# Side-chain swaps in a minibinder against a LuxR-type domain

The target was an HTH luxR-type domain-containing protein from Actinomycetota.

Target sequence: MSRADEDPELTREDIVLLQAMSTDDTLEAIARRLDTSVRTLRRRSRSLHDRIGVSGRVEAAVWAACRGLVSR

Starting binder sequence: SLSKSEAYRDLLSFVQNNIEVEAMPYIKELFRLIREGGSEEEFRSVVEEFVRRFGKDKASRLALFLSYHAGEDSESGKIMRRLYEEVAAQ

Backbone model:
Amino acid sequence: MSRADEDPELTREDIVLLQAMSTDDTLEAIARRLDTSVRTLRRRSRSLHDRIGVSGRVEAAVWAACRGLVSR
Amino acid sequence: SLSKSEAYRDLLSFVQNNIEVEAMPYIKELFRLIREGGSEEEFRSVVEEFVRRFGKDKASRLALFLSYHAGEDSESGKIMRRLYEEVAAQ
């Protein structure tokens, strides 16, 4: 259940994407695991980063880690 | 690729286990300053406030990582490395 200070706009799919991108895996490996293309992965990542207010994969991963979203 | 992948995973684990969500605005500001080429005074102001709120150990770990992320030869990377050294020496 979301806390009151969390953005409700994050869908389950957004969280799955964020977690996958918060690894050190290549984009090709992530795209394969998620059954999508690298092009689609990049487009969805850019959209997600814009919505949470971060620039780039590293900042997004730190943002996710601060909120406890990174898989252990 | 993430050629520094071990350091990266170590940072994310450290952040998830030790860094409060309230620190994220300061972290975002440091990322912004790296992206935009902020002055040493701008970086110093954020790092000093981070130390006051969250402690020097957390600040030094973040500063060290960001010095690498910004690029060791970049102006922002050199600034972050100096701030890391100053915080670590306290």

All structures and binding effects described here were computed, and confirming them would take experiments.

1. In the candidate carrying L12V and N17T, the predicted bond with the target was weaker than in the parent sequence, here the starting binder. L12, on binder helix 1, had rested against target A61 and V62, whereas valine met target V70 instead. Binder Y8 gained contacts with target M21, S22 and T23, and binder position 17 made no lasting contact in either form. The shorter side chain may have filled leucine's site poorly, although the swaps were not tested separately.

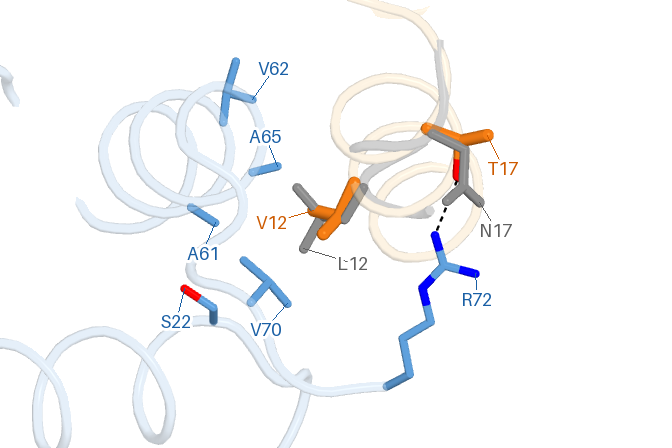
L12V and N17T with target A61, V62 and V70, showing old side chains in gray, new ones in orange and target residues in blue. In every panel, a dashed line is a polar contact in that particular model; the description keeps to bonds found in a majority of the models.

2. After Y8S and F31K, the modelled interface was far less stable, and the binder could not be placed reliably. Y8 on helix 1 had covered target V58 and A61, while F31 on helix 2 had lain against target V58, E59 and V62. Exchanging both rings for polar side chains probably removed much of the hydrophobic cover from this target helix.

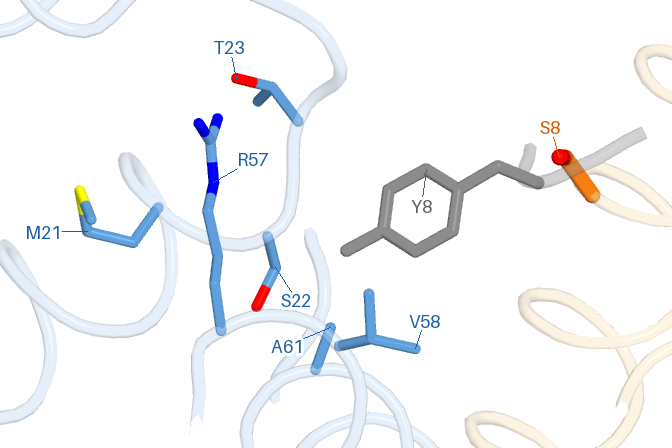
Y8S, laid onto the parent's pose, near target V58 and A61.

3. The binder was altered by K28M and F31K, and its predicted grip was greatly loosened, leaving no dependable binding arrangement. K28 on helix 2 had donated a hydrogen bond to the backbone of target I52, which a methionine side chain cannot do. F31K again put a charge where a ring had met target valines. Its presence in both this candidate and the previous one made it a suspect, though it was never tried alone.

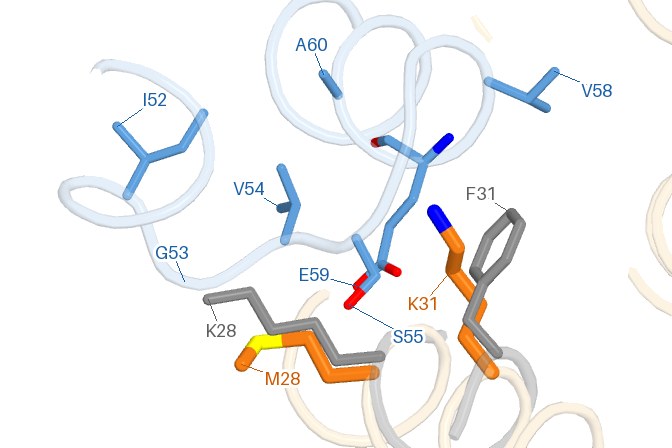
K28M and F31K, laid onto the parent's pose, near target I52, V58 and E59.

4. The candidate with I19F and R35Q was predicted to bind less tightly than the parent sequence. In a binder loop, F19 settled against target C66, which isoleucine had only grazed. On helix 2, however, Q35 merely brushed target S55, giving up arginine's hydrogen bond to that residue and its salt bridge with target E59. These polar losses plausibly outweighed the added packing.

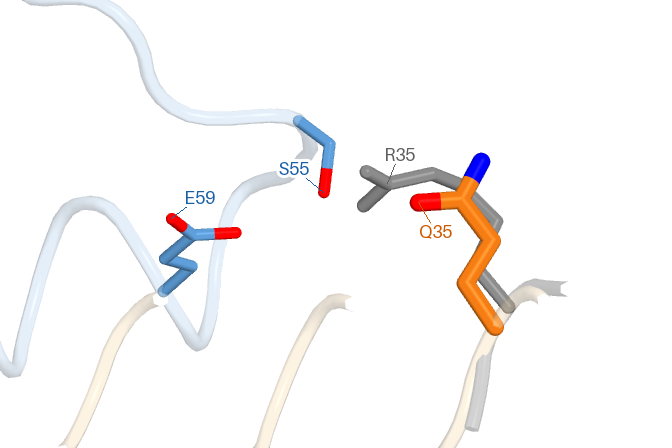
R35Q beside target S55 and E59.

5. Placed in the parent sequence, Q16L and H69F seemed strongly unfavorable to predicted binding, and no trustworthy complex emerged. Q16 on helix 1 had touched target A65, G68 and V70 and hydrogen-bonded to the V70 backbone, while H69 on helix 4 had leaned on target V58. Making both positions more hydrophobic did not help, but the damage could not be assigned to either.

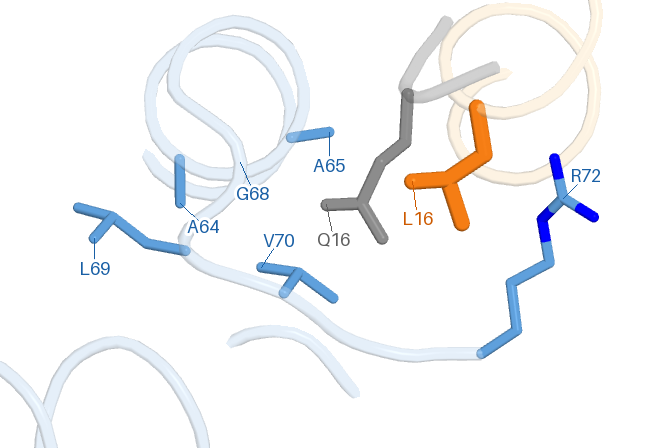
Q16L near target A65, G68 and V70.

6. In the K28Y candidate, the computed bond with the target was far weaker than in the parent sequence. The binder's placement became uncertain with this swap alone. Lysine's slender, flexible chain had reached the backbone of target I52, and a rigid ring presumably could not reproduce that hydrogen bond or fit the same space.

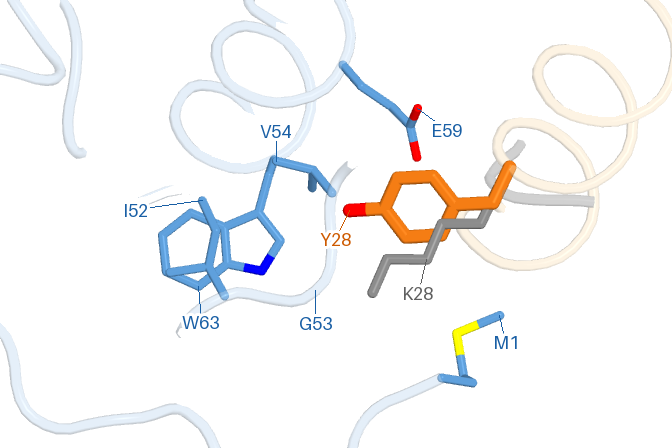
K28Y near target I52, G53 and V54.

7. The interface after Y8L and Q16W was predicted to be much less stable. Binder L8 only skimmed target V58, where tyrosine had covered both V58 and A61. Binder W16 lay along target G68, V70 and S71, without glutamine's contact with target A65 or its backbone hydrogen bond. The bulky indole may have hindered the seating of helix 1, although the paired swaps left the cause open.

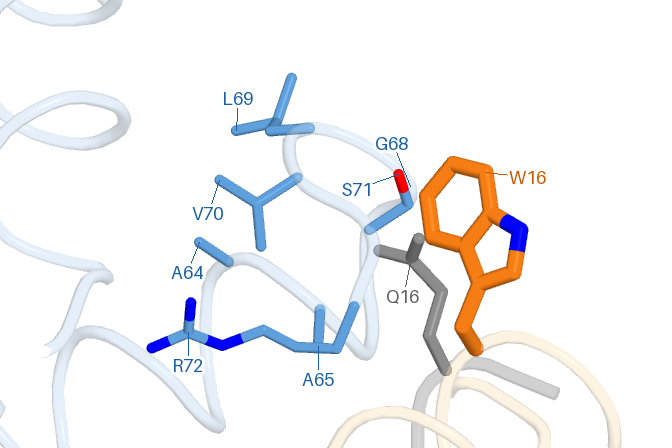
Q16W with target A65, G68, V70 and S71.

8. Altering the binder by V15E sharply loosened its modelled grip, and no reliable docking remained. V15 on helix 1 had nestled against target A65 and C66. These small, largely nonpolar residues offer little to compensate a buried carboxylate, so the cost of stripping water from glutamate was a likely cause.

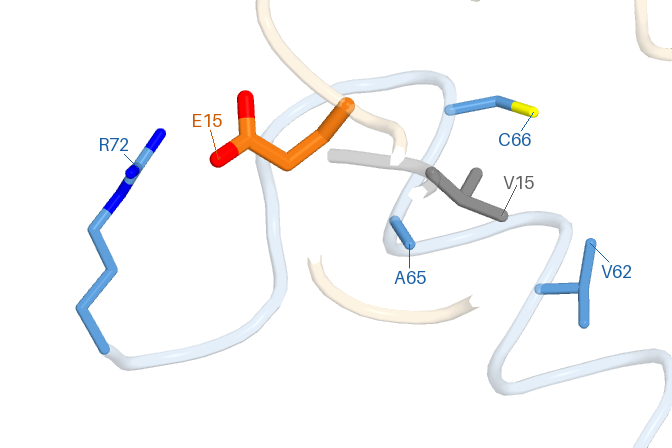
V15E, laid onto the parent's pose, near target A65 and C66.

9. Taken alone, Q16A gave a candidate expected to bind more tightly than the parent sequence, which was still the starting binder. Alanine kept the contact with target A65 but gave up target G68 and V70, including the hydrogen bond. Binder R9 also ceased to rest against target D24. These losses did not explain the gain, though a small residue with a strong preference for helices may have helped helix 1 settle. Q16A was carried forward.

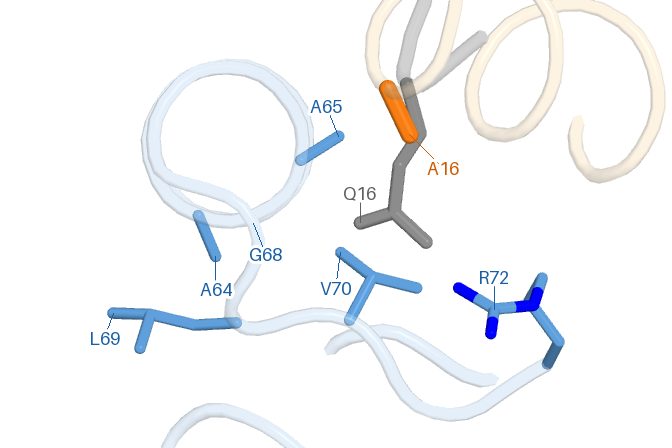
Q16A near target A65, G68 and V70.

10. Added to the new parent sequence, Y8L and E20P appeared highly favorable to predicted binding. Binder L8 made only glancing contact with target T23 and V58, in place of tyrosine's packing against V58 and A61. Binder loop position 20 grazed target C66 both before and after. The contacts thus offered no clear explanation, though proline may have stiffened the loop leading into helix 2. Y8L had also been present in the much poorer candidate 7, so it could not be called beneficial in itself. Both swaps joined Q16A in the parent sequence.

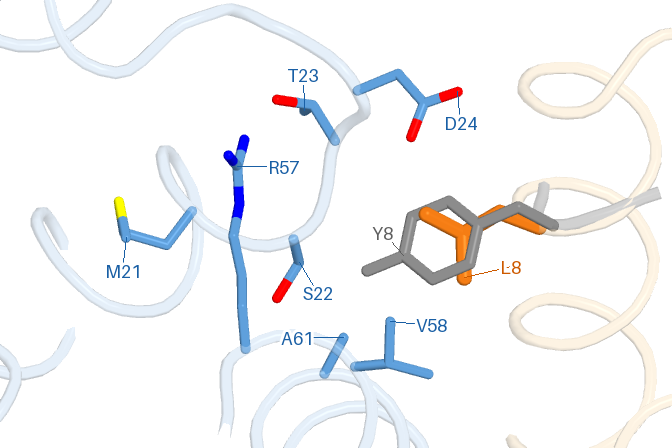
Y8L near target T23, V58 and A61.

11. With V15A, the modelled bond with the target was much weaker than in the parent sequence. Binder V15 had by now engaged target V62, A65 and C66, whereas alanine scarcely reached the latter two. New packing of binder I19 against target C66 did not compensate. Together with V15E, this suggested that the site required both nonpolar character and sufficient bulk.

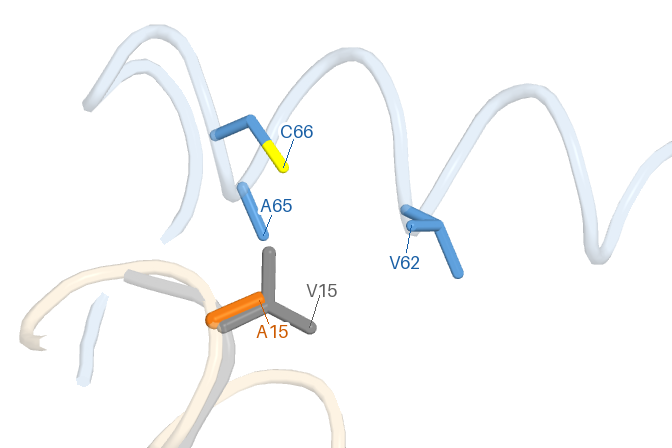
V15A facing target V62, A65 and C66.

12. After I19L and V21P, the computed interface was less stable. Binder positions 19, in the loop, and 21, at the start of helix 2, still brushed target C66, but the latter lost its light touch on target R67. Farther away, binder S5 lost a hydrogen bond to target D24, and binder L12 and A16 lost their packing against target A65. A change around the loop may therefore have shifted helix 1.

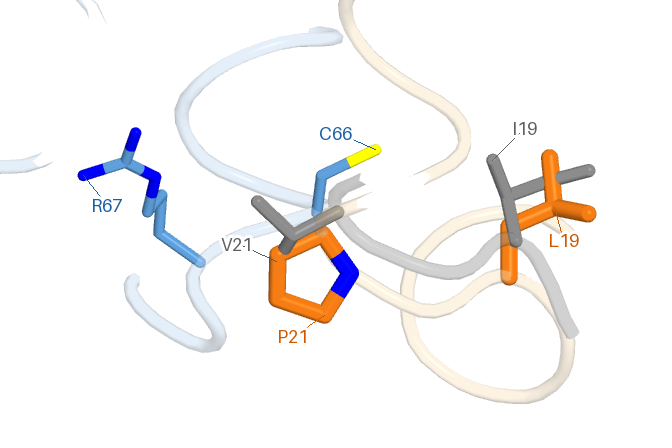
I19L and V21P beside target C66 and R67.

13. The binder was altered by L11F and V21P, and its predicted grip stayed about as it was. F11 on helix 1 pressed against target V62, which leucine had hardly reached, and binder I19 gained packing against target C66. Binder P21, like valine, only skirted target C66 and R67. The extra contact brought no evident benefit, and the parent sequence was retained.

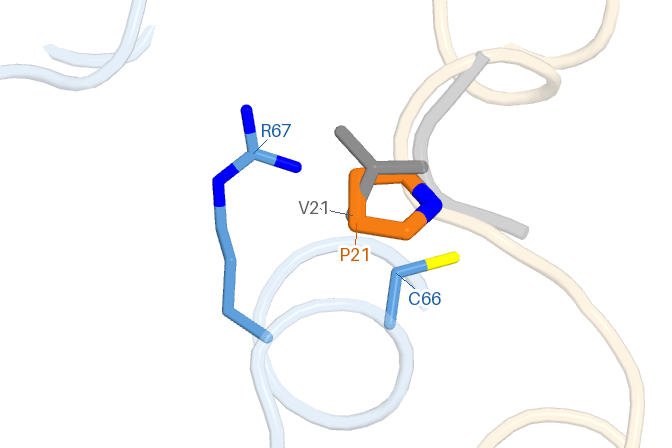
V21P beside target C66 and R67.

14. On its own, M24F gave a candidate expected to bind about as tightly as the parent sequence. On helix 2, the ring kept methionine's contacts with target V62 and W63 and added target V54 and C66. Meanwhile, binder K28 moved its hydrogen bond from the backbone of target I52 to that of G53, and binder L12 and A16 no longer bore on target A65. Gains and losses may have cancelled, and the swap was not kept.

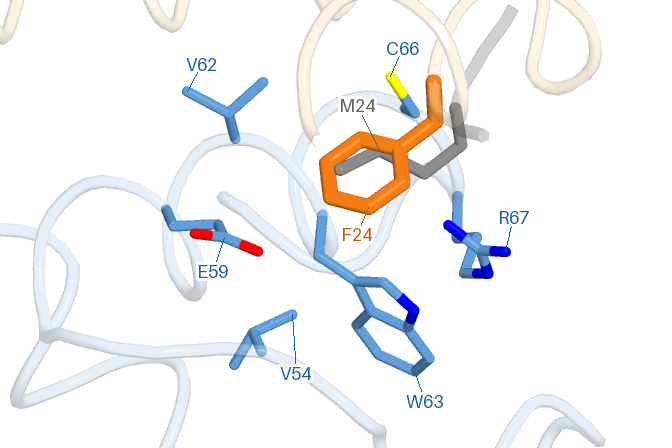
M24F among target V54, V62, W63 and C66.

15. In the parent sequence, M24A seemed unfavorable to computed binding. Alanine met target C66 in place of V62 and W63. Binder V15 and I27 also lost their hold on target V62, as did binder A16 on target A65. Since phenylalanine had been tolerated, a large hydrophobic residue at binder position 24 appeared to support the surrounding interface.

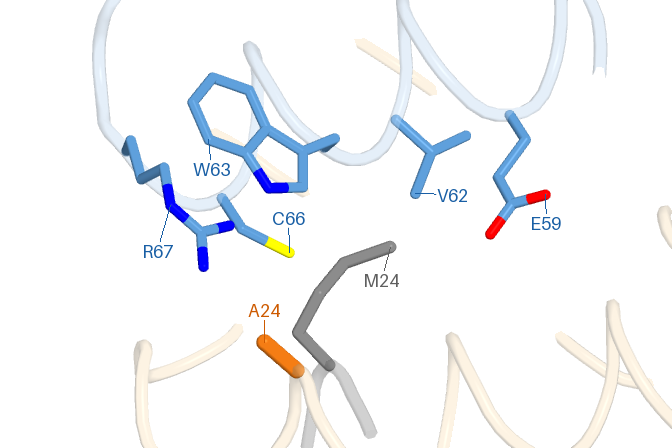
M24A near target V62, W63 and C66.

16. In the R9Q candidate, the predicted bond with the target was about as strong as in the parent sequence. R9 on helix 1 had formed a salt bridge with target D24 in the starting binder but no longer had a steady partner. Glutamine added a hydrogen bond to the backbone of target S22, perhaps worth little in competition with water. The swap was not adopted.

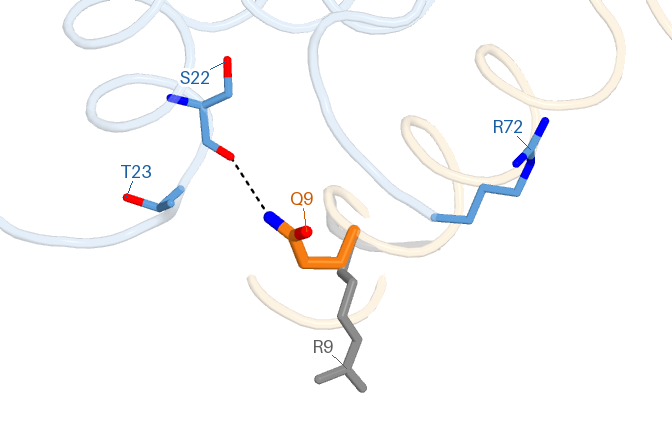
R9Q near target S22 and T23.

The best design overall carried Y8L, Q16A and E20P. It had a confidently modelled interface and was predicted to bind far better than the starting binder.

Final binder sequence: SLSKSEALRDLLSFVANNIPVEAMPYIKELFRLIREGGSEEEFRSVVEEFVRRFGKDKASRLALFLSYHAGEDSESGKIMRRLYEEVAAQ

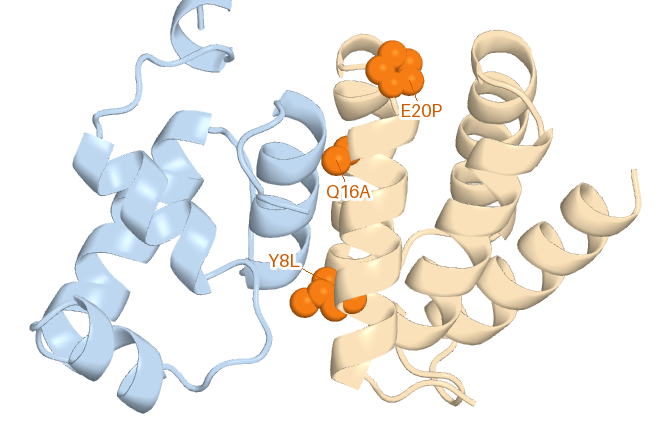
The final complex, with the target in pale blue, the binder in pale orange and the side chains from Y8L, Q16A and E20P as orange spheres.

The predictions favored a hydrophobic binder face over target V58, A61, V62, W63, A65 and C66. Binder L12 and V15 supplied aliphatic bulk from helix 1, while M24, I27 and the aromatic F31 converged on target V62 from helix 2, and F65 and H69 covered target V58. Binder position 24 accepted either methionine or phenylalanine. Around this core, the favored polar links ran from binder S5 to target D24, from binder K28 to the backbone of target I52, and from binder R35 to target E59. Alanine was preferred at binder position 16, along with the pairing of L8 and the loop residue P20.

The predictions argued against charge or lost bulk at binder position 15, a small residue at 24 and tyrosine at 28. Less directly, the paired swaps cautioned against shortening L12, placing a large hydrophobic residue at 16, charging position 31 or removing the charge of R35. Added contacts alone did not reliably improve predicted binding.